Researcher: The target is a transposase from Bacillota: MAKYSPEFKLHVVNEYLQGTLGYRLLAKKYQMSSPSPIKDWVRQYDQNGKSGLEPKENQGYTGEFKLNVLNSMKAPGASYSQTAIHFGISETGTIANWNAILLKEGGRGII

The starting nanobody, numbered sequentially along its chain, is: QVQLQESGGGLVQAGGSLRLSCAASGNISPNRLRGWYRQAPGKEREFVAAIHVLGDAIYADSVKGRFTISRDNAKNTVYLQMNSLKPEDTAVYYCASGVRDYWGQGTQVTVSS

Predicted starting complex, target first:
């Protein structure tokens, strides 16, 4: 069960970005037993924007994000492994799959 | 090494405009959140604006309607268009990548009355 709504997570992330409170004090402000969830939300937002705060079953990569990742692969010396690390993607096979779809179907296949 | 390089700062009269640029080099992920912070003498560093690679932007209330953040993902560069500048906007402006993970050296913006 999702303990926190995506709206609440986004609110806390925005407060962290805009304010001076660290993770510990923000957790205290919202009566949370640990700052770990806030750290996770900030990382998720950093990696995937608003969609990174959705429940796991709803989390997906947008077509625009996929295309941005694939555009970075055009740089000389780019690798799937380094690109996955840079974009916070847990599996390099994900990027390889997007690239295969792009080559076969163009941008519409990625969306 | 990871580098963020700000440019575009300077002296400007109140009501004027400046455009700040922040180019990233090295191993900074293009996907990471990019933002601008500022610090006036004797004050804490404060958030100005941030933009995600997908175009989502967040602004501090004090700059909404006057400042616009944008990014060129191909150049790994973010911009801050600052319009209707006020003396209160005088500060060193810092570019950041990630959520406060990497910082530039800062660029001075001075707004005279």

Modeller: All structures and binding effects here are computed predictions, with nothing measured.

Researcher: What do R32Y in CDR1 and I58W in CDR2 do to the binder?

Modeller: The pair is predicted to be harmful. Neither the start nor this more aromatic variant docks convincingly, so contacts cannot say why.

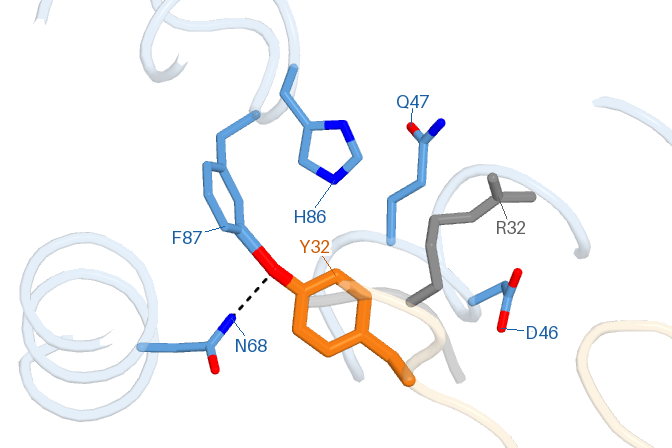
R32Y near target D46, Q47 and H86, with the old side chain gray, the new one orange and target residues blue. Throughout, dashed lines are the polar contacts of just the one model drawn; some don't hold up in repeat predictions, and the text doesn't count them.

Researcher: And R32F with D101I in CDR3?

Modeller: That variant is predicted to be damaging. Two charges give way to hydrophobic groups, but the binder's placement stays uncertain.

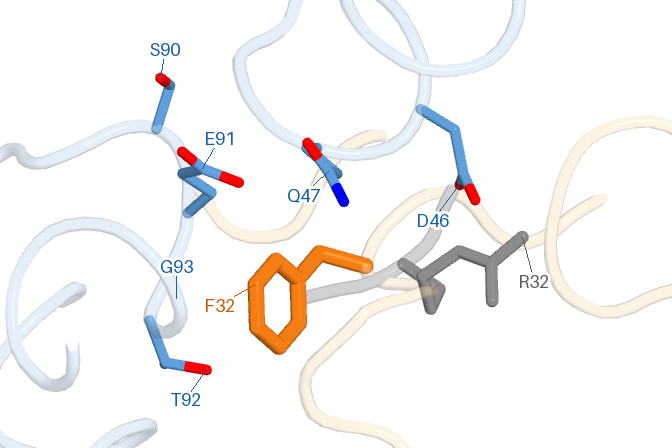
R32F near target D46, Q47 and E91, with the old binder laid onto the new pose.

Researcher: What about H52Q in CDR2?

Modeller: This swap is predicted to be neutral. The glutamine rests against target N48 and G49, where the start has no dependable contacts, yet that brings no clear gain. The start remains the baseline.

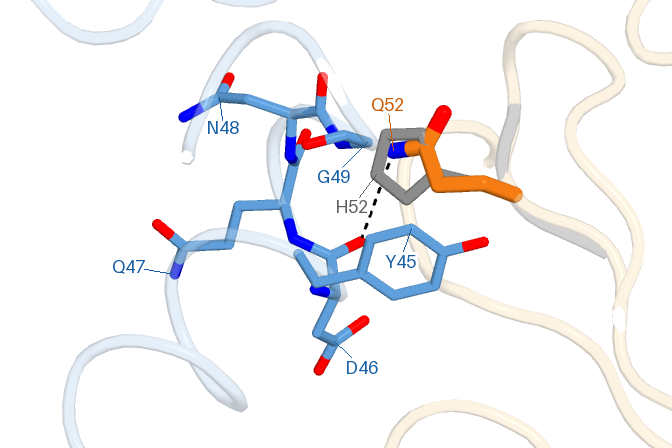
H52Q near target N48 and G49, with the old binder laid onto the new pose.

Researcher: Suppose R32M, V53P, L54R and R100G come together?

Modeller: The set is predicted to be deleterious. All three binding loops change and no reliable arrangement emerges, so no one swap can be blamed.

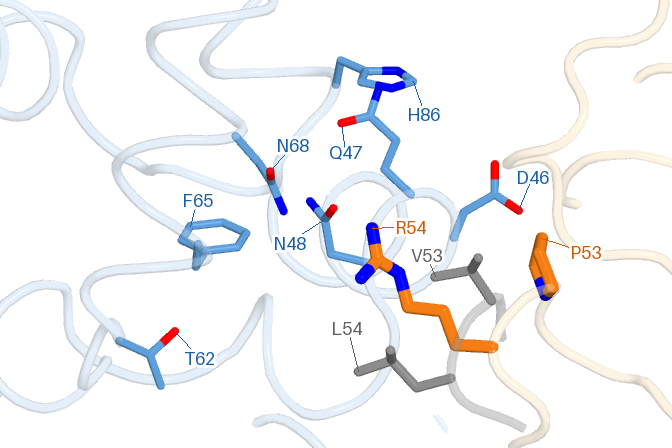
L54R and V53P with target Q47, N48 and F65.

Researcher: How does S29Q in CDR1 fare?

Modeller: It is predicted to be helpful. The binder now takes up a credible position, with Q29 against target H86. Glutamine is polar like serine but longer, and that reach may be what counts. This becomes the baseline.

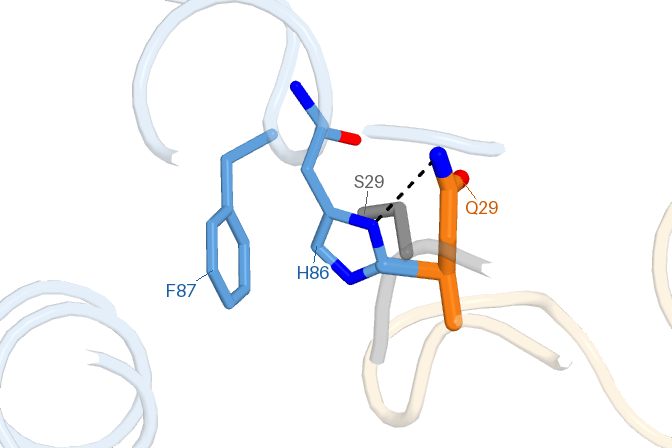
S29Q with target H86 and F87.

Researcher: Next, L33P with V99A?

Modeller: These are predicted to be severely damaging. In the baseline, binder L33 lies against target L17, Y45 and D46 and hydrogen-bonds to D46 through its backbone, while binder V99 meets Y16, L17, V42 and D46. Proline has no backbone NH to donate and alanine fills less space, either of which could explain why the docking becomes unreliable.

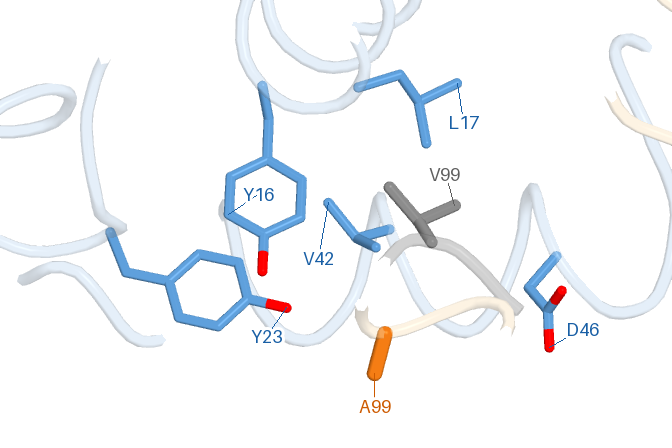
V99A with target Y16, L17, V42 and D46.

Researcher: What happens with P30D and R100E?

Modeller: The combination is predicted to be harmful. Binder P30 touches target H86, and binder R100 hydrogen-bonds to the backbone of Y16, G19, T20 and L21. The variant has no settled position. Glutamate cannot donate hydrogen bonds as arginine does, though P30D may contribute too.

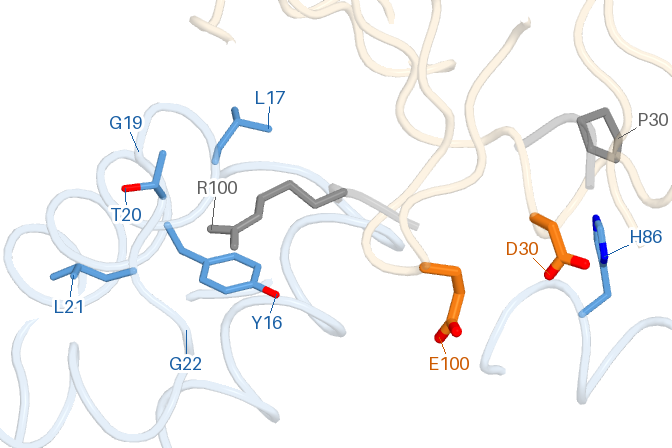
R100E and P30D near target Y16, G19 and H86, with the variant laid onto the earlier pose.

Researcher: And R32Y by itself?

Modeller: Alone, it is predicted to be deleterious. Binder R32 forms a salt bridge with target D46, on one of the target's helices. Uncharged tyrosine cannot replace it, a likely reason the docking turns doubtful.

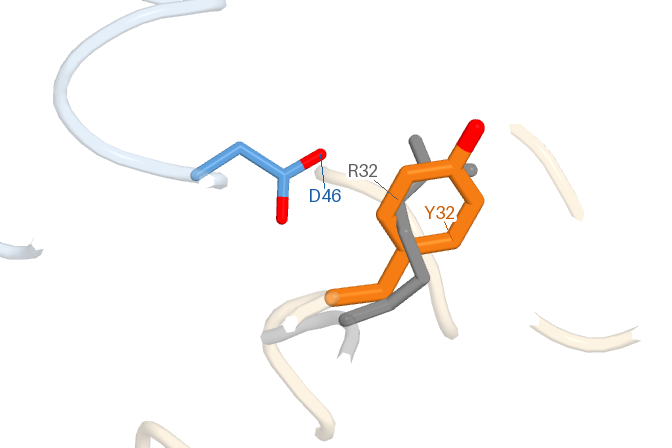
R32Y near target D46, with the variant laid onto the earlier pose.

Researcher: What of L33Y, A50T, I58L and D101E?

Modeller: Together they are predicted to be damaging, and no trustworthy complex results. Tyrosine may crowd the space binder L33 occupies by target L17 and Y45, but that is not isolated. Binder A50 and I58 only graze the target, and glutamate at 101 keeps a negative charge that sits near target D46 in the baseline.

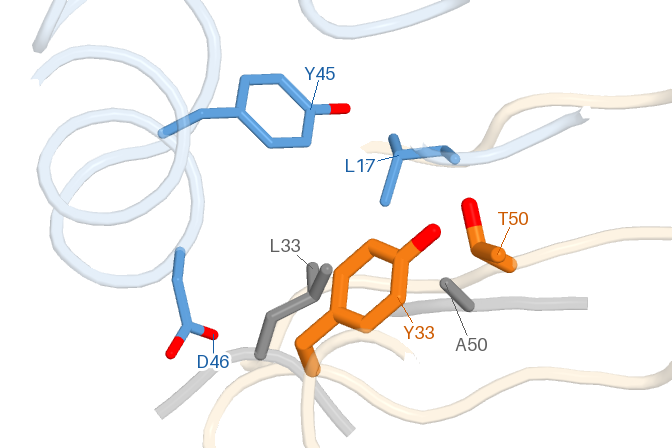
L33Y and A50T with target L17, Y45 and D46.

Researcher: Does V99S matter?

Modeller: It is predicted to be harmful. Valine nestles among target Y16, L17 and V42, whereas with serine the binder's position is unresolved. A small polar side chain probably covers that hydrophobic patch poorly.

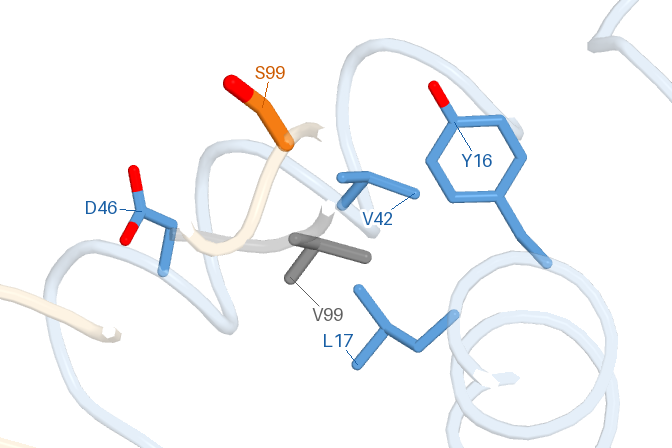
V99S with target Y16, L17, V42 and D46.

Researcher: How about R32P with R100Y?

Modeller: Replacing both arginines is predicted to be deleterious. The variant gives up the groups that make the salt bridge to target D46 and the hydrogen bonds to the backbone around G19, and it fails to dock reliably. Their shares cannot be separated.

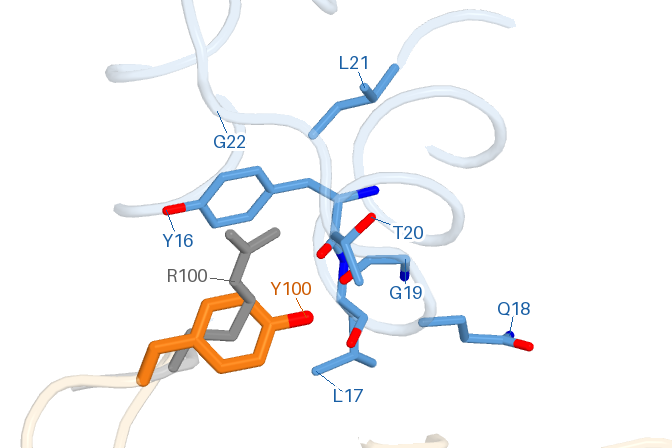
R100Y near target Y16, G19 and T20, with the variant laid onto the earlier pose.

Researcher: What do V53K and L54N do in CDR2?

Modeller: They are predicted to be advantageous. Binder V53 has no consistent partner, but lysine reaches the backbone of target Q47 with a hydrogen bond. Asparagine loses the leucine's contact with target F65, and binder L33 slips off L17. Polar residues may suit this loop better, though neither swap is isolated. Both enter the baseline.

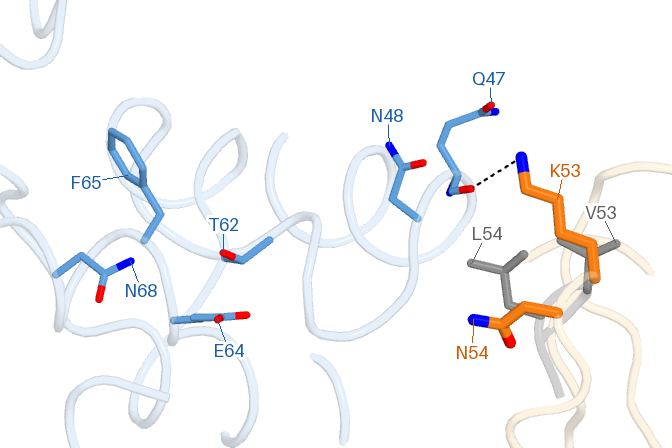
V53K and L54N with target Q47, N48 and F65.

Researcher: What about R100F?

Modeller: On this baseline it is predicted to be harmful. Phenylalanine still leans on target Y16 but cannot make arginine's hydrogen bonds to the target backbone. Binder K53 also loses its bond to Q47, and new contacts from binder D56 to target K50 apparently do not compensate.

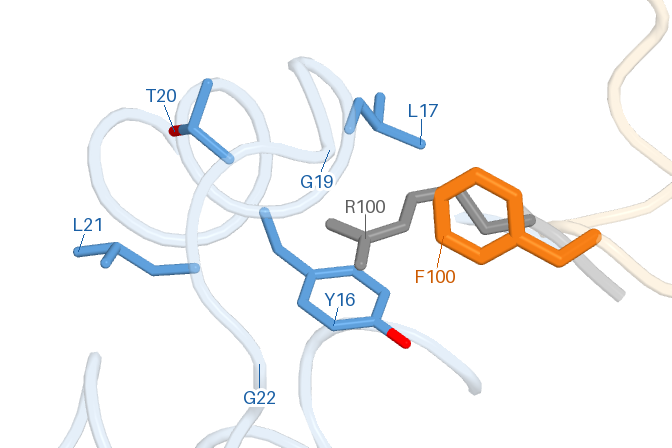
R100F with target Y16, G19, T20 and L21.

Researcher: And H52D?

Modeller: That swap is predicted to be beneficial. Histidine touches target Y45 and G49, while aspartate keeps G49 and hydrogen-bonds to the backbone of target K50, plausibly accepting from its NH. Glutamine brings no clear gain on the starting sequence, so a short, charged acceptor may fit best.

Other contacts shift too. Binder L33 gains a backbone-to-backbone bond with D46, K53 trades its Q47 bond for contact with N48, and I58 meets N14. Binder R32 fits less closely against D46, and Y37 loses a bond to L17. H52D is carried forward.

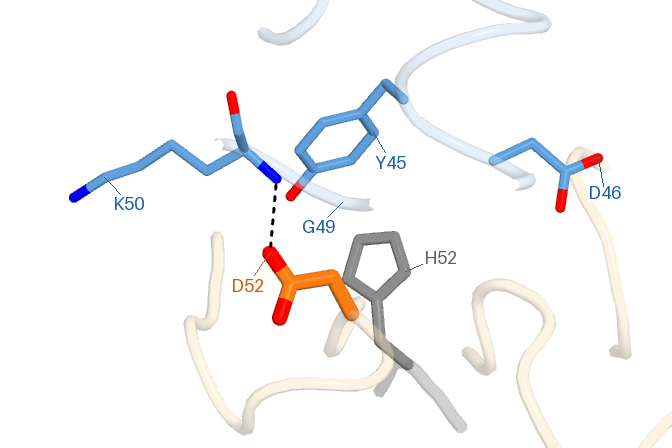
H52D with target Y45, G49 and K50.

Researcher: Now K53R, Y59F, V99Y and R100K?

Modeller: This variant is predicted to be highly deleterious, with no credible docking left. Tyrosine may be too bulky for binder V99's place among target Y16, L17 and V42, and lysine may not reproduce R100's bonds to Y16 and L17. Binder Y59 bonds to Q18 through its backbone, which phenylalanine could also do, and K53R keeps the charge beside N48. The cause remains unassigned.

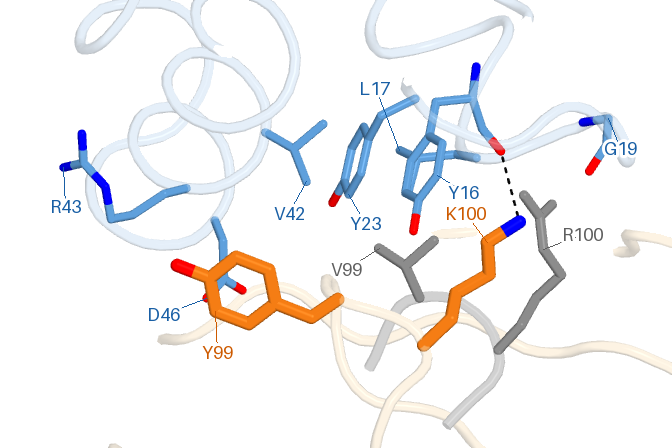
V99Y and R100K with target Y16, L17, V42 and D46.

Researcher: What comes of I28D, N31L, G98H and R100F?

Modeller: The four together are predicted to be helpful. Binder F100 gives up arginine's hydrogen bonds and lies against target Y16 and L17. Position 28 stays without a regular partner, and 31 and 98 only brush the target before and after. Binder R32 settles against D46 and Q47, and framework Y37 regains its bond to the L17 backbone, while the binder's I58, Y59 and V99 each lose a contact.

R100F alone is predicted to be harmful on the earlier baseline, so its effect may depend on the companion swaps or on H52D, or the gain may come from the other three. All four join the baseline.

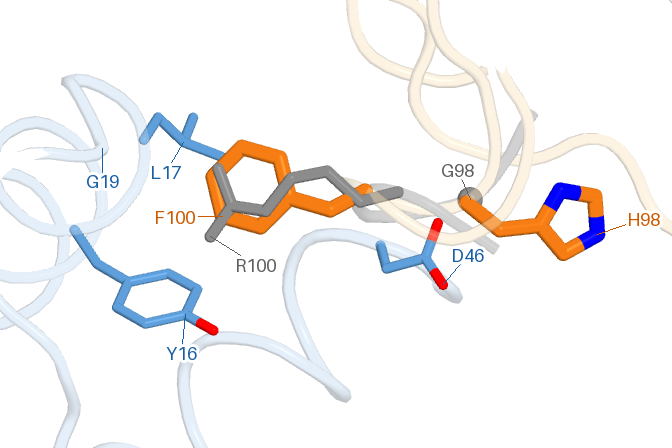
R100F and G98H with target Y16, L17 and D46.

Researcher: How does A50V in CDR2 do?

Modeller: It is predicted to be tolerated, with no clear gain. Valine presses on target L17, which alanine only skims, but binder F47 loses its own contact with L17. One hydrophobic contact seems to replace another, and the baseline keeps alanine.

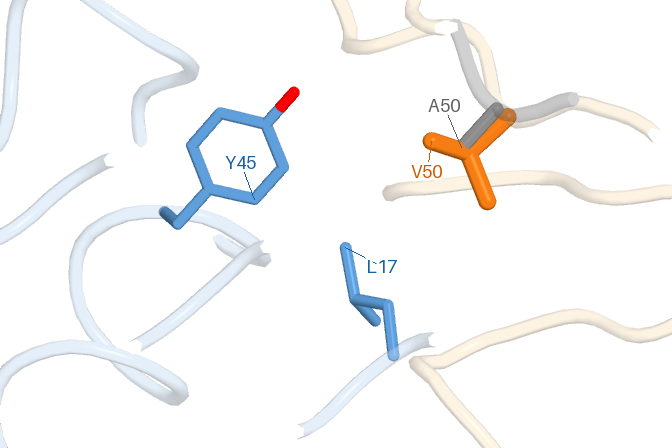
A50V with target L17 and Y45.

Researcher: And P30G?

Modeller: The change is predicted to be harmless. Neither proline nor glycine holds a lasting target contact here, which probably explains the small effect. Proline stays.

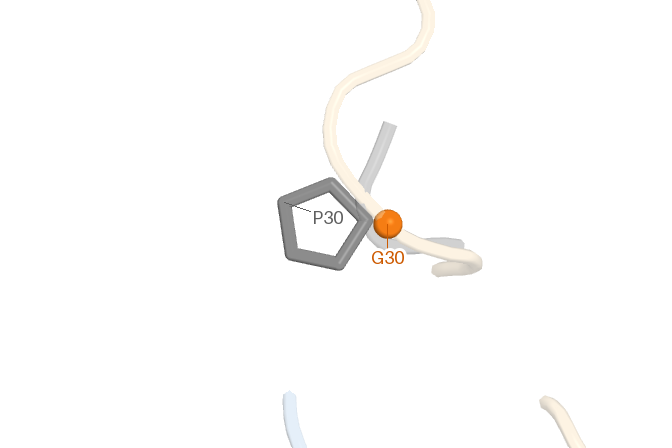
P30G, with no target residue close enough to be drawn.

Researcher: What about R32Q, K53Y, I58L and H98Y?

Modeller: That set is predicted to be strongly damaging, and the binder's placement becomes uncertain. Glutamine cannot keep binder R32's salt bridge with target D46, consistent with R32Y. However, the side chains meeting target N48 and N14 change as well, as does position 98 beside D46, so the lost charge may be only part of it.

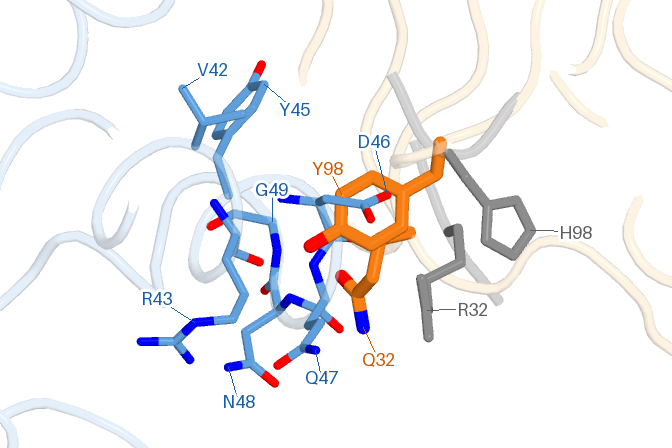
R32Q and H98Y near target D46 and Q47, with the variant laid onto the earlier pose.

Researcher: Which design is best overall?

Modeller: The one carrying I28D, S29Q, N31L, H52D, V53K, L54N, G98H and R100F. It is predicted to be a large improvement on the start, with moderate confidence in its interface. Its sequence is: QVQLQESGGGLVQAGGSLRLSCAASGNDQPLRLRGWYRQAPGKEREFVAAIDKNGDAIYADSVKGRFTISRDNAKNTVYLQMNSLKPEDTAVYYCASHVFDYWGQGTQVTVSS

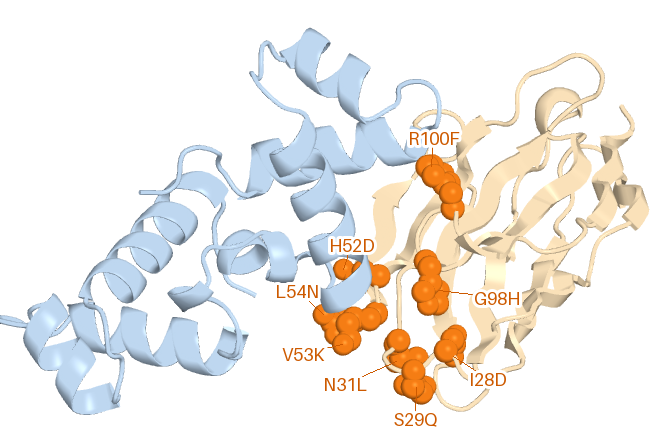
The whole final complex, with the target pale blue, the binder pale orange and side chains that differ from the start as orange spheres.

Researcher: So what does this target want from a binder?

Modeller: The predictions favor covering the helical surface around target Y16, L17, V42 and Y45 with hydrophobic groups: medium-sized aliphatic residues at binder 33 and 99, supported by framework Y37 and F47, with I58 against N14. Position 100 can offer hydrogen-bonding arginine or, in the final context, phenylalanine.

They also favor polar partners from target D46 to K50. Binder R32 supplies a positive charge for D46, and the backbone of L33 bonds to the same residue. In CDR2, D52 bonds to the backbone of K50, N54 to that of N48, and K53 lies against N48. Glutamine at 29 helps early, though it has no listed partner in the final interface.

The clearest things to avoid are removing the charge at binder 32 and putting a small polar residue at 99. Proline or tyrosine at 33, and alanine or tyrosine at 99, are also suspect, but appear only alongside other swaps.